Scientist: The target is a DUF424 domain-containing protein from the TACK group: MAGLALDDVWVKVHKQGKQVLVAICDADLLGKEIKHGDVTIRITERFYGGFLTDIEEALRLMEEATSANLIGTKIVEAAVKRGFIHREAVVEIASIPHAMMVKV

The starting binder is a nanobody: EVQLVESGGGLVKPGGSLRLSCAASGFTFSNYYLAWFRQAPGKEREFVSAITLVGASSYADSVKGRFTISRDNAKNSLYLQMNSLRAEDTAVYYCAAQPNDPGDPDNPPLNVWGQGTLVTVSS

Backbone model:
């Protein structure tokens, strides 16, 4: 397949002891800056820039993790539809949805 | 040592107010997504409110208009102002922190939970 599919996301797995955090962003967001007032947030390769995969695989990785950090409309909507994230827990920064999942 | 410590819980009458605080030690909040959760007796832990590192926030529908989340990064503290309290708000309240960018190559904490503070709303 040439190029990126529309449903591709970046996933990076962060491990610390027994904790596994999966950081996921929509493919088109990596490296971009989000401005909120005087503060700029960068969607960094260090946190999200692991490997490119599709949403279904990303959700499977999220299900096995102890926590997840999601940014982007595609991944957040998919996670809400699958029941991993309550819609009430979604926070928007400059119209881009962001959410965390933590298994209790 | 890394920990979150909640305070400000107690017994309050319906219609009353409480302010919860959560203080971090062993790490700083500035690059962390912060949230409050609660757990009523016999129920599962549920989302209450979240605040991003830039101050954008969200609330569970059951608390909107009554609770306000805020953060003070200089004091390494997270707050929950709870007004118009109801019996249904009775629960142990937990703060939680998750990194947005762990930045620090020396193994920053991924997720931190507090031990909780009890809020009882009763006549």
């Amino acid at each position: 397949m040439a190029g990126l599919a529309l449903d591709d996301v970046w996933v990076k797995v962060h491990k610390q002891g027994k904790q596994v955090l999966v950081a996921i962003c929509d493919a088109d967001l990596l490296g971009k800056e989000i401005k909120h007032g005087d503060v700029t947030i960068r969607i960094t390769e260090r946190f999200y820039g692991g490997f490119l995969t599709d949403i279904e695989e990303a959700l499977r990785l999220m299900e096995e993790a102890t926590s997840a950090n999601l940014i982007g409309t595609k991944i957040v909507e998919a996670a809400v539809k699958r029941g991993f994230i309550h819609r009430e827990a979604v926070v928007e920064i400059a119209s881009i949805p962001h959410a965390m999942m933590v298994k209790v | 040592e890394v920990q979150l410590v909640e305070s400000g819980g107690g017994l309050v009458k319906p219609g009353g107010s409480l302010r919860l605080s959560c203080a971090a030690s062993g790490f700083t909040f500035s690059n962390y997504y912060l949230a409050w959760f609660r757990q009523a007796p016999g129920k599962e832990r549920e989302f209450v409110s979240a605040i991003t590192l830039v101050g954008a926030s969200s609330y569970a529908d059951s608390v909107k208009g009554r609770f306000t989340i805020s953060r003070d990064n200089a004091k390494n503290s997270l707050y929950l102002q709870m007004n118009s309290l109801r019996a249904e708000d009775t629960a142990v309240y937990y703060c939680a922190a998750q990194p947005n960018d762990p930045g620090d190559p020396d193994n920053p904490p991924l997720n931190v939970w507090g031990q909780g503070t009890l809020v009882t709303v009763s006549s």

Where do they meet?

Colleague: All the structures and binding effects here come from computation, not measurement. Numbering runs sequentially along each chain, without an antibody scheme. The binder's CDR3 lies across target strands bearing H14, Q16, Q19, L21 and N69, and reaches target F47 in a helix. CDR1 meets target H98 and M100, while CDR2 covers target V39, I41, V91 and I93. Framework residues add contacts around target A89, V102 and V104.

Scientist: The first step is P to N at position 109. Does it raise binding?

Colleague: It doesn't; it lowers predicted binding, so the start remains the parent sequence, the best design so far. Binder P109 in CDR3 only grazes target Q16, and N109 finds no lasting partner. Binder P99 and L110 lose backbone hydrogen bonds to target N69 and Q16, despite some new packing elsewhere. Proline's rigid ring may help shape the loop.

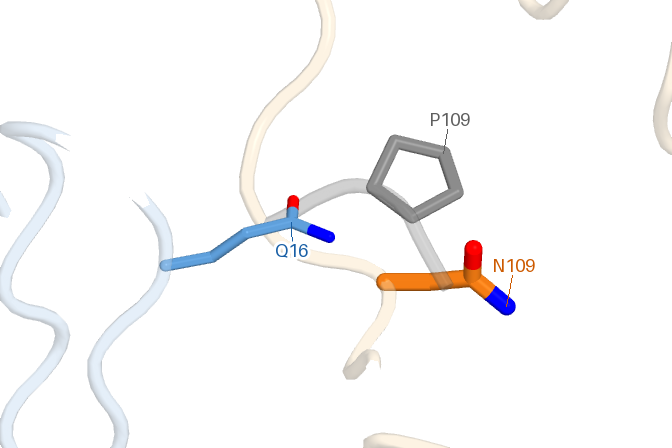
P to N at position 109 beside target Q16, with the old side chain gray, the new one orange and target residues blue. Throughout, dashed lines are the polar contacts of just the one model drawn; the text follows the consensus of the predictions, so the two can differ.

Scientist: Does L to Y at position 110 weaken binding?

Colleague: Yes, it is predicted to. Binder L110 in CDR3 rests against target H14, K15, Q16 and Q19, and its backbone hydrogen-bonds to Q16. A larger, polar-tipped ring may fit poorly there, but the variant cannot be placed reliably enough to tell.

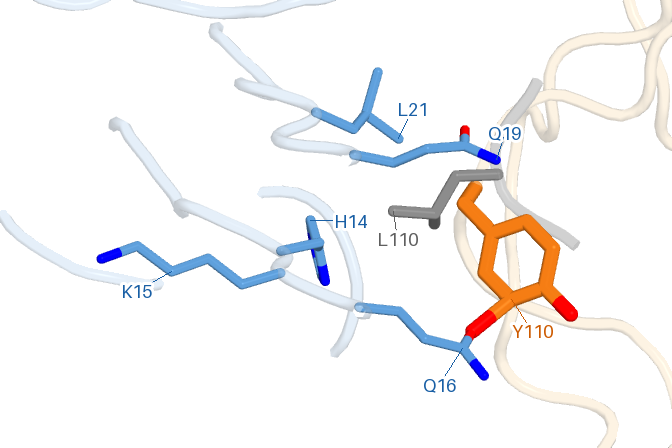
L to Y at position 110, with target H14, K15, Q16, Q19 and L21.

Scientist: What happens with Q to Y at position 98 plus N to K at position 100?

Colleague: Predicted binding deteriorates sharply. In CDR3, Q98 lies against target L21, N69 and M100 and hydrogen-bonds to the A68 backbone, while binder N100 bonds to target N69 and H98. A bulky ring and a long charged chain could disrupt this network, but the new structure is uncertain and neither edit can be singled out.

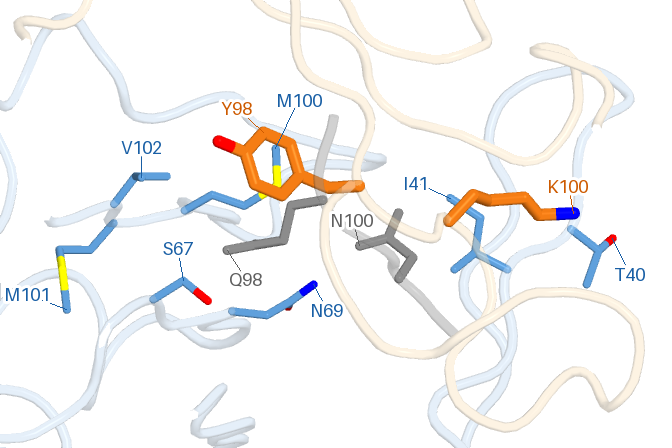
Q to Y at position 98 and N to K at position 100, with target residues including I41, N69 and M100.

Scientist: Say whether N to H at position 100, with P to N at position 109, raises binding.

Colleague: It doesn't; modelled binding falls. Binder H100 gives up the bonds to target N69 and H98, instead touching target I41 and Y48 and bonding to the R42 backbone. Binder L110 again loses its backbone bond to target Q16. The edit at 109 is unfavorable alone, so histidine's share is unclear.

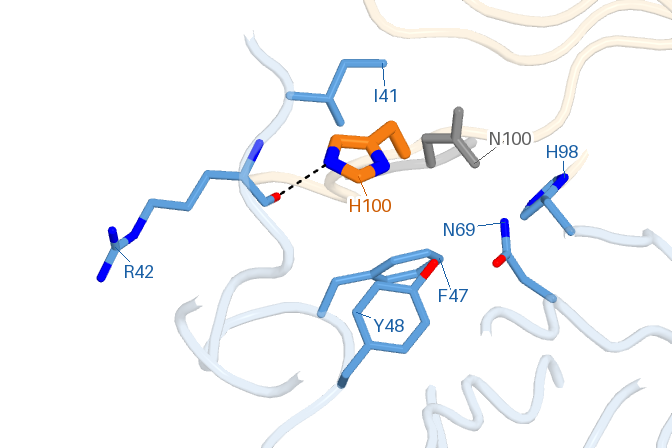
N to H at position 100, with target I41, R42, Y48, N69 and H98.

Scientist: Does L to T at position 53 weaken binding?

Colleague: No, it strengthens predicted binding, and this becomes the parent sequence. Binder L53 in CDR2 leans on target I41, whereas the smaller, more polar T53 hardly reaches it. The contacts don't explain the gain.

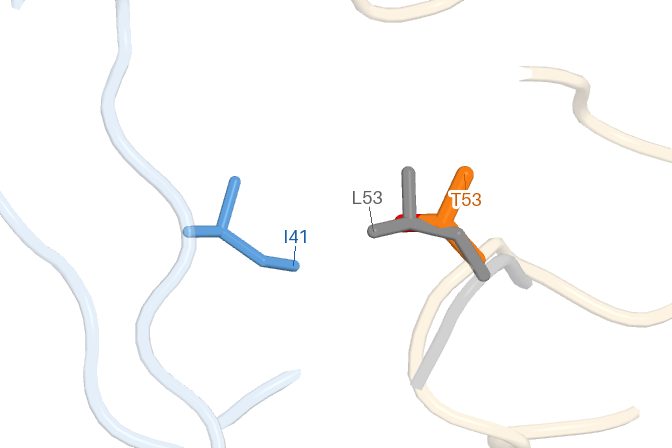
L to T at position 53, beside target I41.

Scientist: What happens when the binder carries N to Q at position 100 and N to D at position 107?

Colleague: Binding is expected to deteriorate. In this parent sequence, binder N100 only brushes the target, and the longer Q100 reaches target I41 and H98. But binder D107 loses the hydrogen bonds N107 makes to target Q16, and neighboring binder P108 loses its backbone bond there too. Releasing Q16 may outweigh the new packing, though the edits aren't separated.

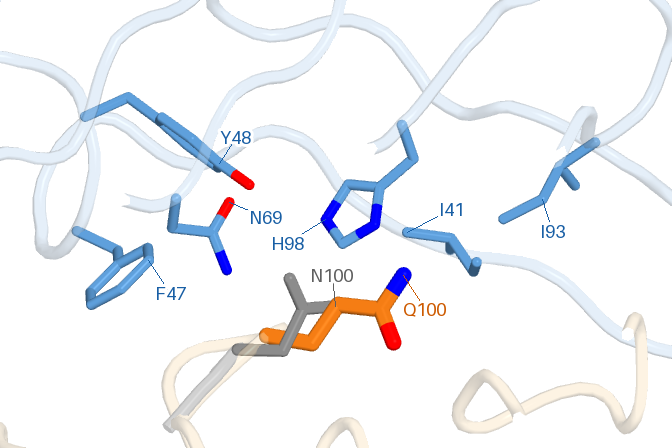
N to Q at position 100, with target residues including I41, N69 and H98.

Scientist: Do Y to R at position 33 and N to T at position 100 raise binding?

Colleague: They don't; computed binding drops. Binder Y33 in CDR1 touches target H98, and R33 extends that contact to target A99 and M100. Binder T100, like N100 here, makes only glancing contact. Wider contact brings no benefit, and the cause of the loss isn't evident.

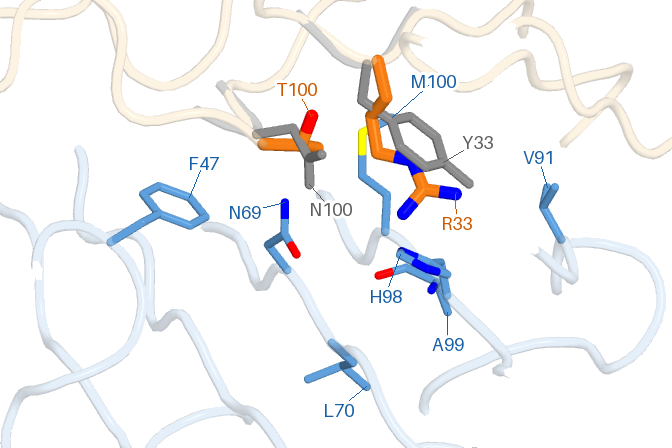
Y to R at position 33 and N to T at position 100, with target F47, N69, H98, A99 and M100.

Scientist: Does A to R at position 56 weaken binding?

Colleague: Yes, greatly, in the prediction. Binder A56 in CDR2 sits at the fringe of target H36, V91, E92 and I93. R56 forms no salt bridge with target E92, and binder N107 loses its backbone bond to target Q16. A long charged chain may be hard to accommodate here, although these changes hardly account for so large a drop.

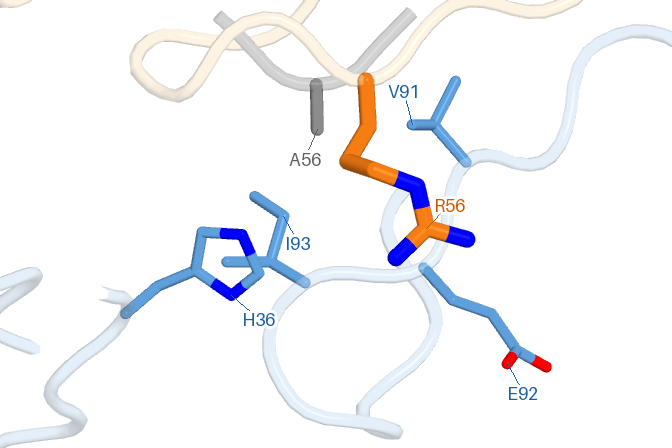
A to R at position 56, with target H36, V91, E92 and I93.

Scientist: What happens in a step combining Y to F at position 59 and D to G at position 106?

Colleague: Predicted binding stays about level, and the parent sequence is kept. Either ring at binder position 59 in CDR2 merely skims target E88, and neither residue at 106 in CDR3 holds a contact. The lost hydroxyl and charge seem to matter little to the interface.

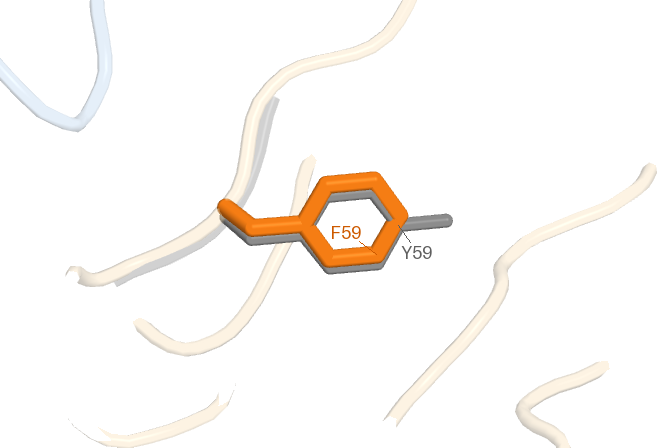
Y to F at position 59, with no target residue near enough to draw.

Scientist: Say whether P to F at position 102 raises binding.

Colleague: It does in the prediction, and the edit joins the parent sequence. Binder P102 in CDR3 touches target F47. F102 keeps that contact and adds target H14 and R46, while binder D101 gains a hydrogen bond to target T44. The broad ring plausibly suits these aromatic neighbors and arginine's long side chain, spanning helix and strand.

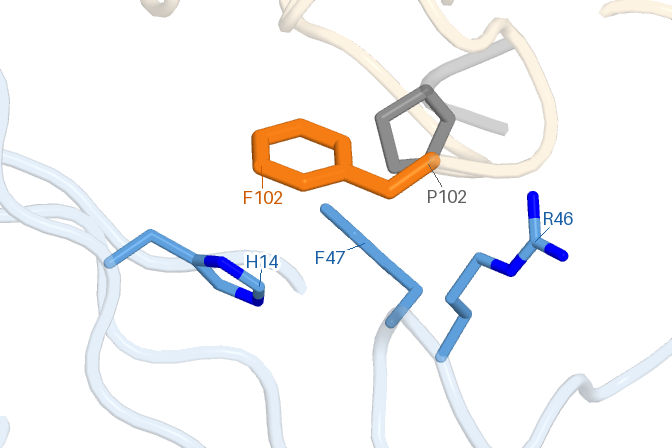
P to F at position 102, with target H14, R46 and F47.

Scientist: Does P to G at position 99 weaken binding?

Colleague: Yes, modelled binding falls steeply. Binder P99 in CDR3 nestles against target L21 and F47, with a backbone hydrogen bond to target N69. G99 retains only a faint touch on target F47, and binder Q98 stops packing against target N69. Glycine probably removes both a nonpolar surface and the stiffness that positions the loop.

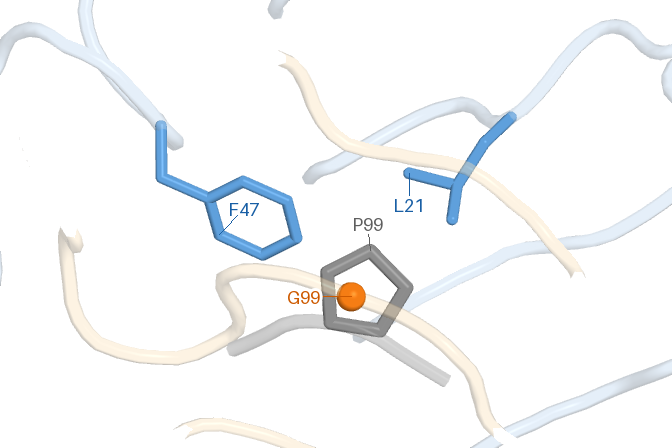
P to G at position 99, with target L21 and F47.

Scientist: What happens with L to F at position 110 and N to D at position 111?

Colleague: Binding is predicted to deteriorate severely. Binder L110 now contacts target L21 as well as H14, K15, Q16 and Q19, but F110 only skims Q16 and Q19. Binder D111 preserves the hydrogen bonds of N111 to target Q19 and S67. That suggests a poorly fitting ring, though the new charge could also contribute.

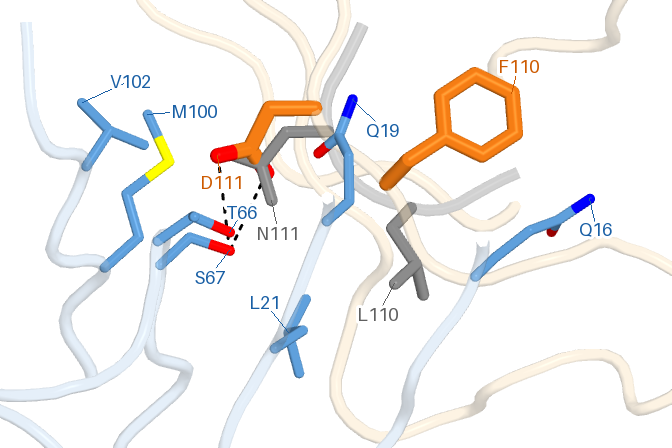
L to F at position 110 and N to D at position 111, with target Q16, Q19, L21 and S67.

Scientist: Does Y to R at position 33, together with A to G at position 35, raise binding?

Colleague: It doesn't; predicted binding is far lower. Binder R33 keeps the contacts with target H98 and M100 and adds hydrogen bonds to H98 and the A89 backbone, while binder Q98 loses its bond to target N69. Binder position 35 scarcely meets target M100 either way. Burying a charge or loosening CDR1 with glycine could be costly; this step can't distinguish them.

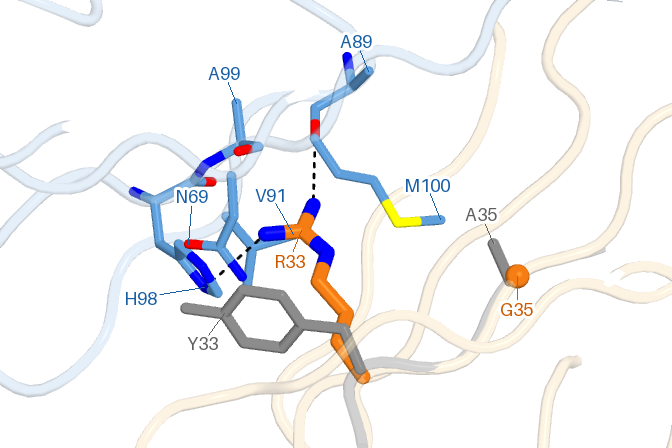
Y to R at position 33 and A to G at position 35, with target N69, A89, H98 and M100.

Scientist: Does Y to N at position 33 weaken binding?

Colleague: No, it strengthens computed binding and is carried forward. Binder N33 trades the ring's packing against target H98 and M100 for a hydrogen bond to H98. Binder Q98 gains a bond to the target M101 backbone and binder N111 to target Q19, although binder S58 and L110 lose bonds. A compact, neutral amide may suit the histidine better than a large side chain.

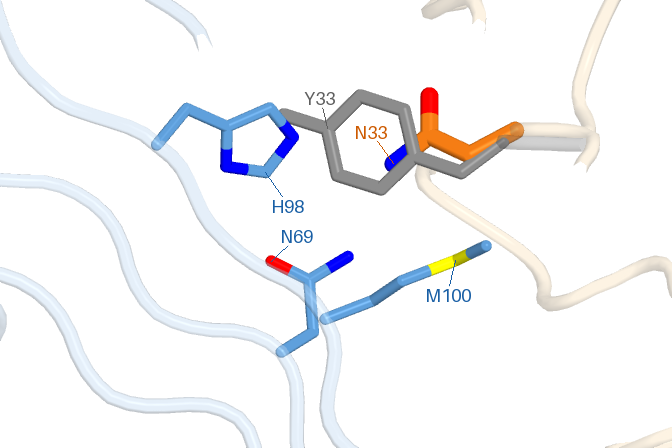
Y to N at position 33, with target N69, H98 and M100.

Scientist: What happens when the binder carries L to N at position 110?

Colleague: Expected binding deteriorates sharply. Binder N110 still touches target Q16 and Q19 but lets go of H14, K15 and L21. Binder N107 and P108 also lose their backbone bonds to target Q16. Leucine's nonpolar branch seems to anchor this whole stretch of CDR3.

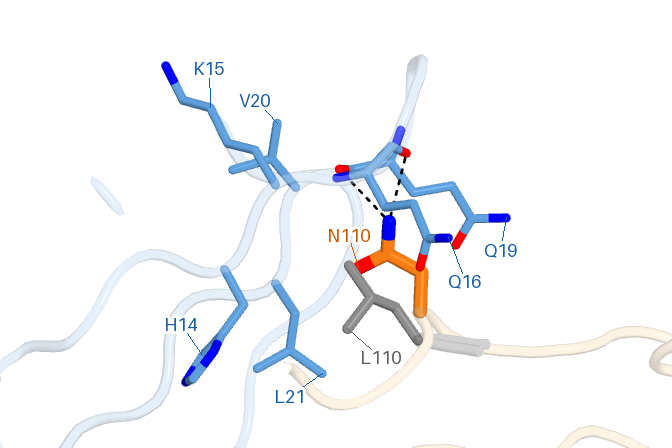
L to N at position 110, with target H14, K15, Q16, Q19 and L21.

Scientist: Say whether L to Q at position 110 raises binding.

Colleague: It doesn't; it greatly lowers predicted binding. Of leucine's partners, binder Q110 keeps only target Q19, and the same backbone bonds to target Q16 disappear. Extra length apparently can't make a polar amide stand in for leucine.

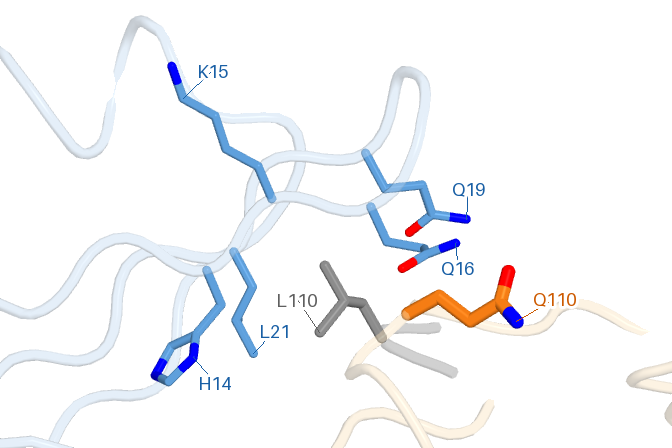
L to Q at position 110, with target H14, K15, Q16, Q19 and L21.

Scientist: Do L to N at position 34 and N to S at position 100 weaken binding?

Colleague: Yes, they are predicted to. In this parent sequence, binder N100 hydrogen-bonds to target N69 and H98, and the shorter S100 does not. Binder position 34 in CDR1 has only marginal contact with target M100 before and after, so any effect there may come through the nanobody's own fold. Either edit could be responsible.

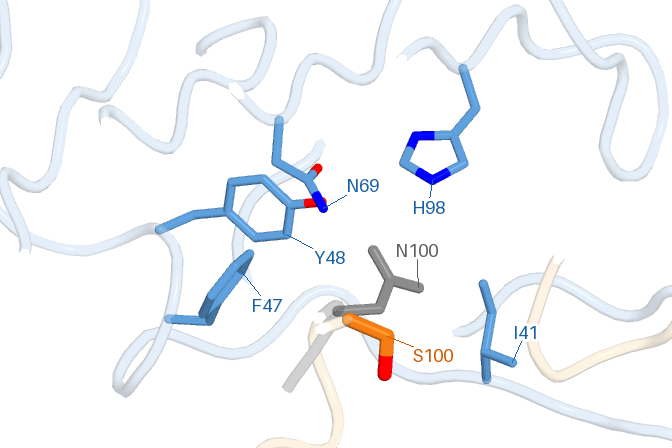
N to S at position 100, with target F47, Y48, N69 and H98.

Scientist: What happens with V to W at position 54?

Colleague: Modelled binding deteriorates. Binder V54 in CDR2 fits among target H36, V39, I41 and I93. W54 exchanges target H36 for H98, while binder T52 loses its packing against target V91 and I93, and binder S58 against V91. The large ring probably pushes its neighbors off this hydrophobic patch.

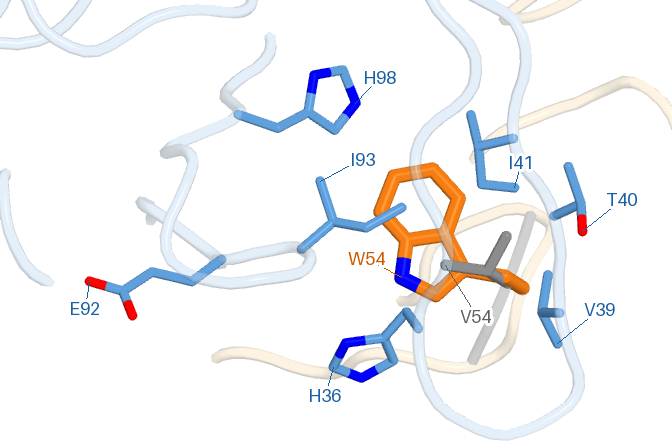
V to W at position 54, with target H36, V39, I41, I93 and H98.

Scientist: Do P to D at position 105 and N to L at position 111 raise binding?

Colleague: They do in the prediction, and both CDR3 edits are kept. Binder P105 has no stable partner, whereas D105 hydrogen-bonds through its backbone to target R46, as binder G103 now does. Binder D101, however, loses its salt bridge to that arginine. Binder L111 replaces hydrogen bonds to target Q19 and S67 with packing against target Q19 and V102, whose nonpolar side chain should suit leucine. Neither edit can take the credit alone.

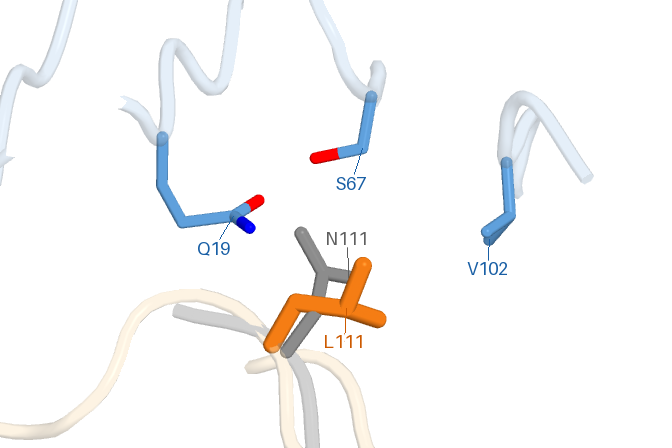
N to L at position 111, with target Q19, S67 and V102.

Scientist: Which design is best overall?

Colleague: The one carrying N33, T53, F102, D105 and L111, which is predicted to bind far better than the start: EVQLVESGGGLVKPGGSLRLSCAASGFTFSNYNLAWFRQAPGKEREFVSAITTVGASSYADSVKGRFTISRDNAKNSLYLQMNSLRAEDTAVYYCAAQPNDFGDDDNPPLLVWGQGTLVTVSS

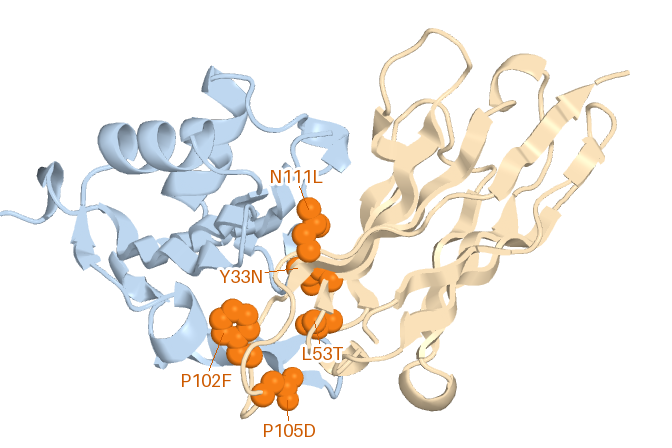
The whole final complex, with the target pale blue, the binder pale orange and side chains that differ from the start as orange spheres.

Scientist: So what does this target want from a binder?

Colleague: The predictions favor a CDR3 with well-fitted nonpolar anchors: P99 against target L21 and F47, aromatic F102 against target H14, R46 and F47, and L110 along the target stretch from H14 to L21. Around them, binder Q98, N100 and N107 supply amides that hydrogen-bond to the target's A68 backbone, N69, H98 and Q16, though their replacements appear only in paired edits. Binder D105 and L111 are favored together, and P109 seems to support the loop's shape.

Outside CDR3, they favor compact side chains: N33 beside target H98, T53 near target I41, and V54 on the hydrophobic patch around target V39 and I93. Binder framework residues F37, R45 and W113 cover target V104, with W113 also reaching target V102.

The predictions disfavor polar or aromatic replacements for binder L110, glycine at 99, asparagine at 109, tryptophan at 54 and arginine at 56. Every pair that replaces binder N100 or puts arginine at 33 also fares worse, even when the new side chain reaches more of the target.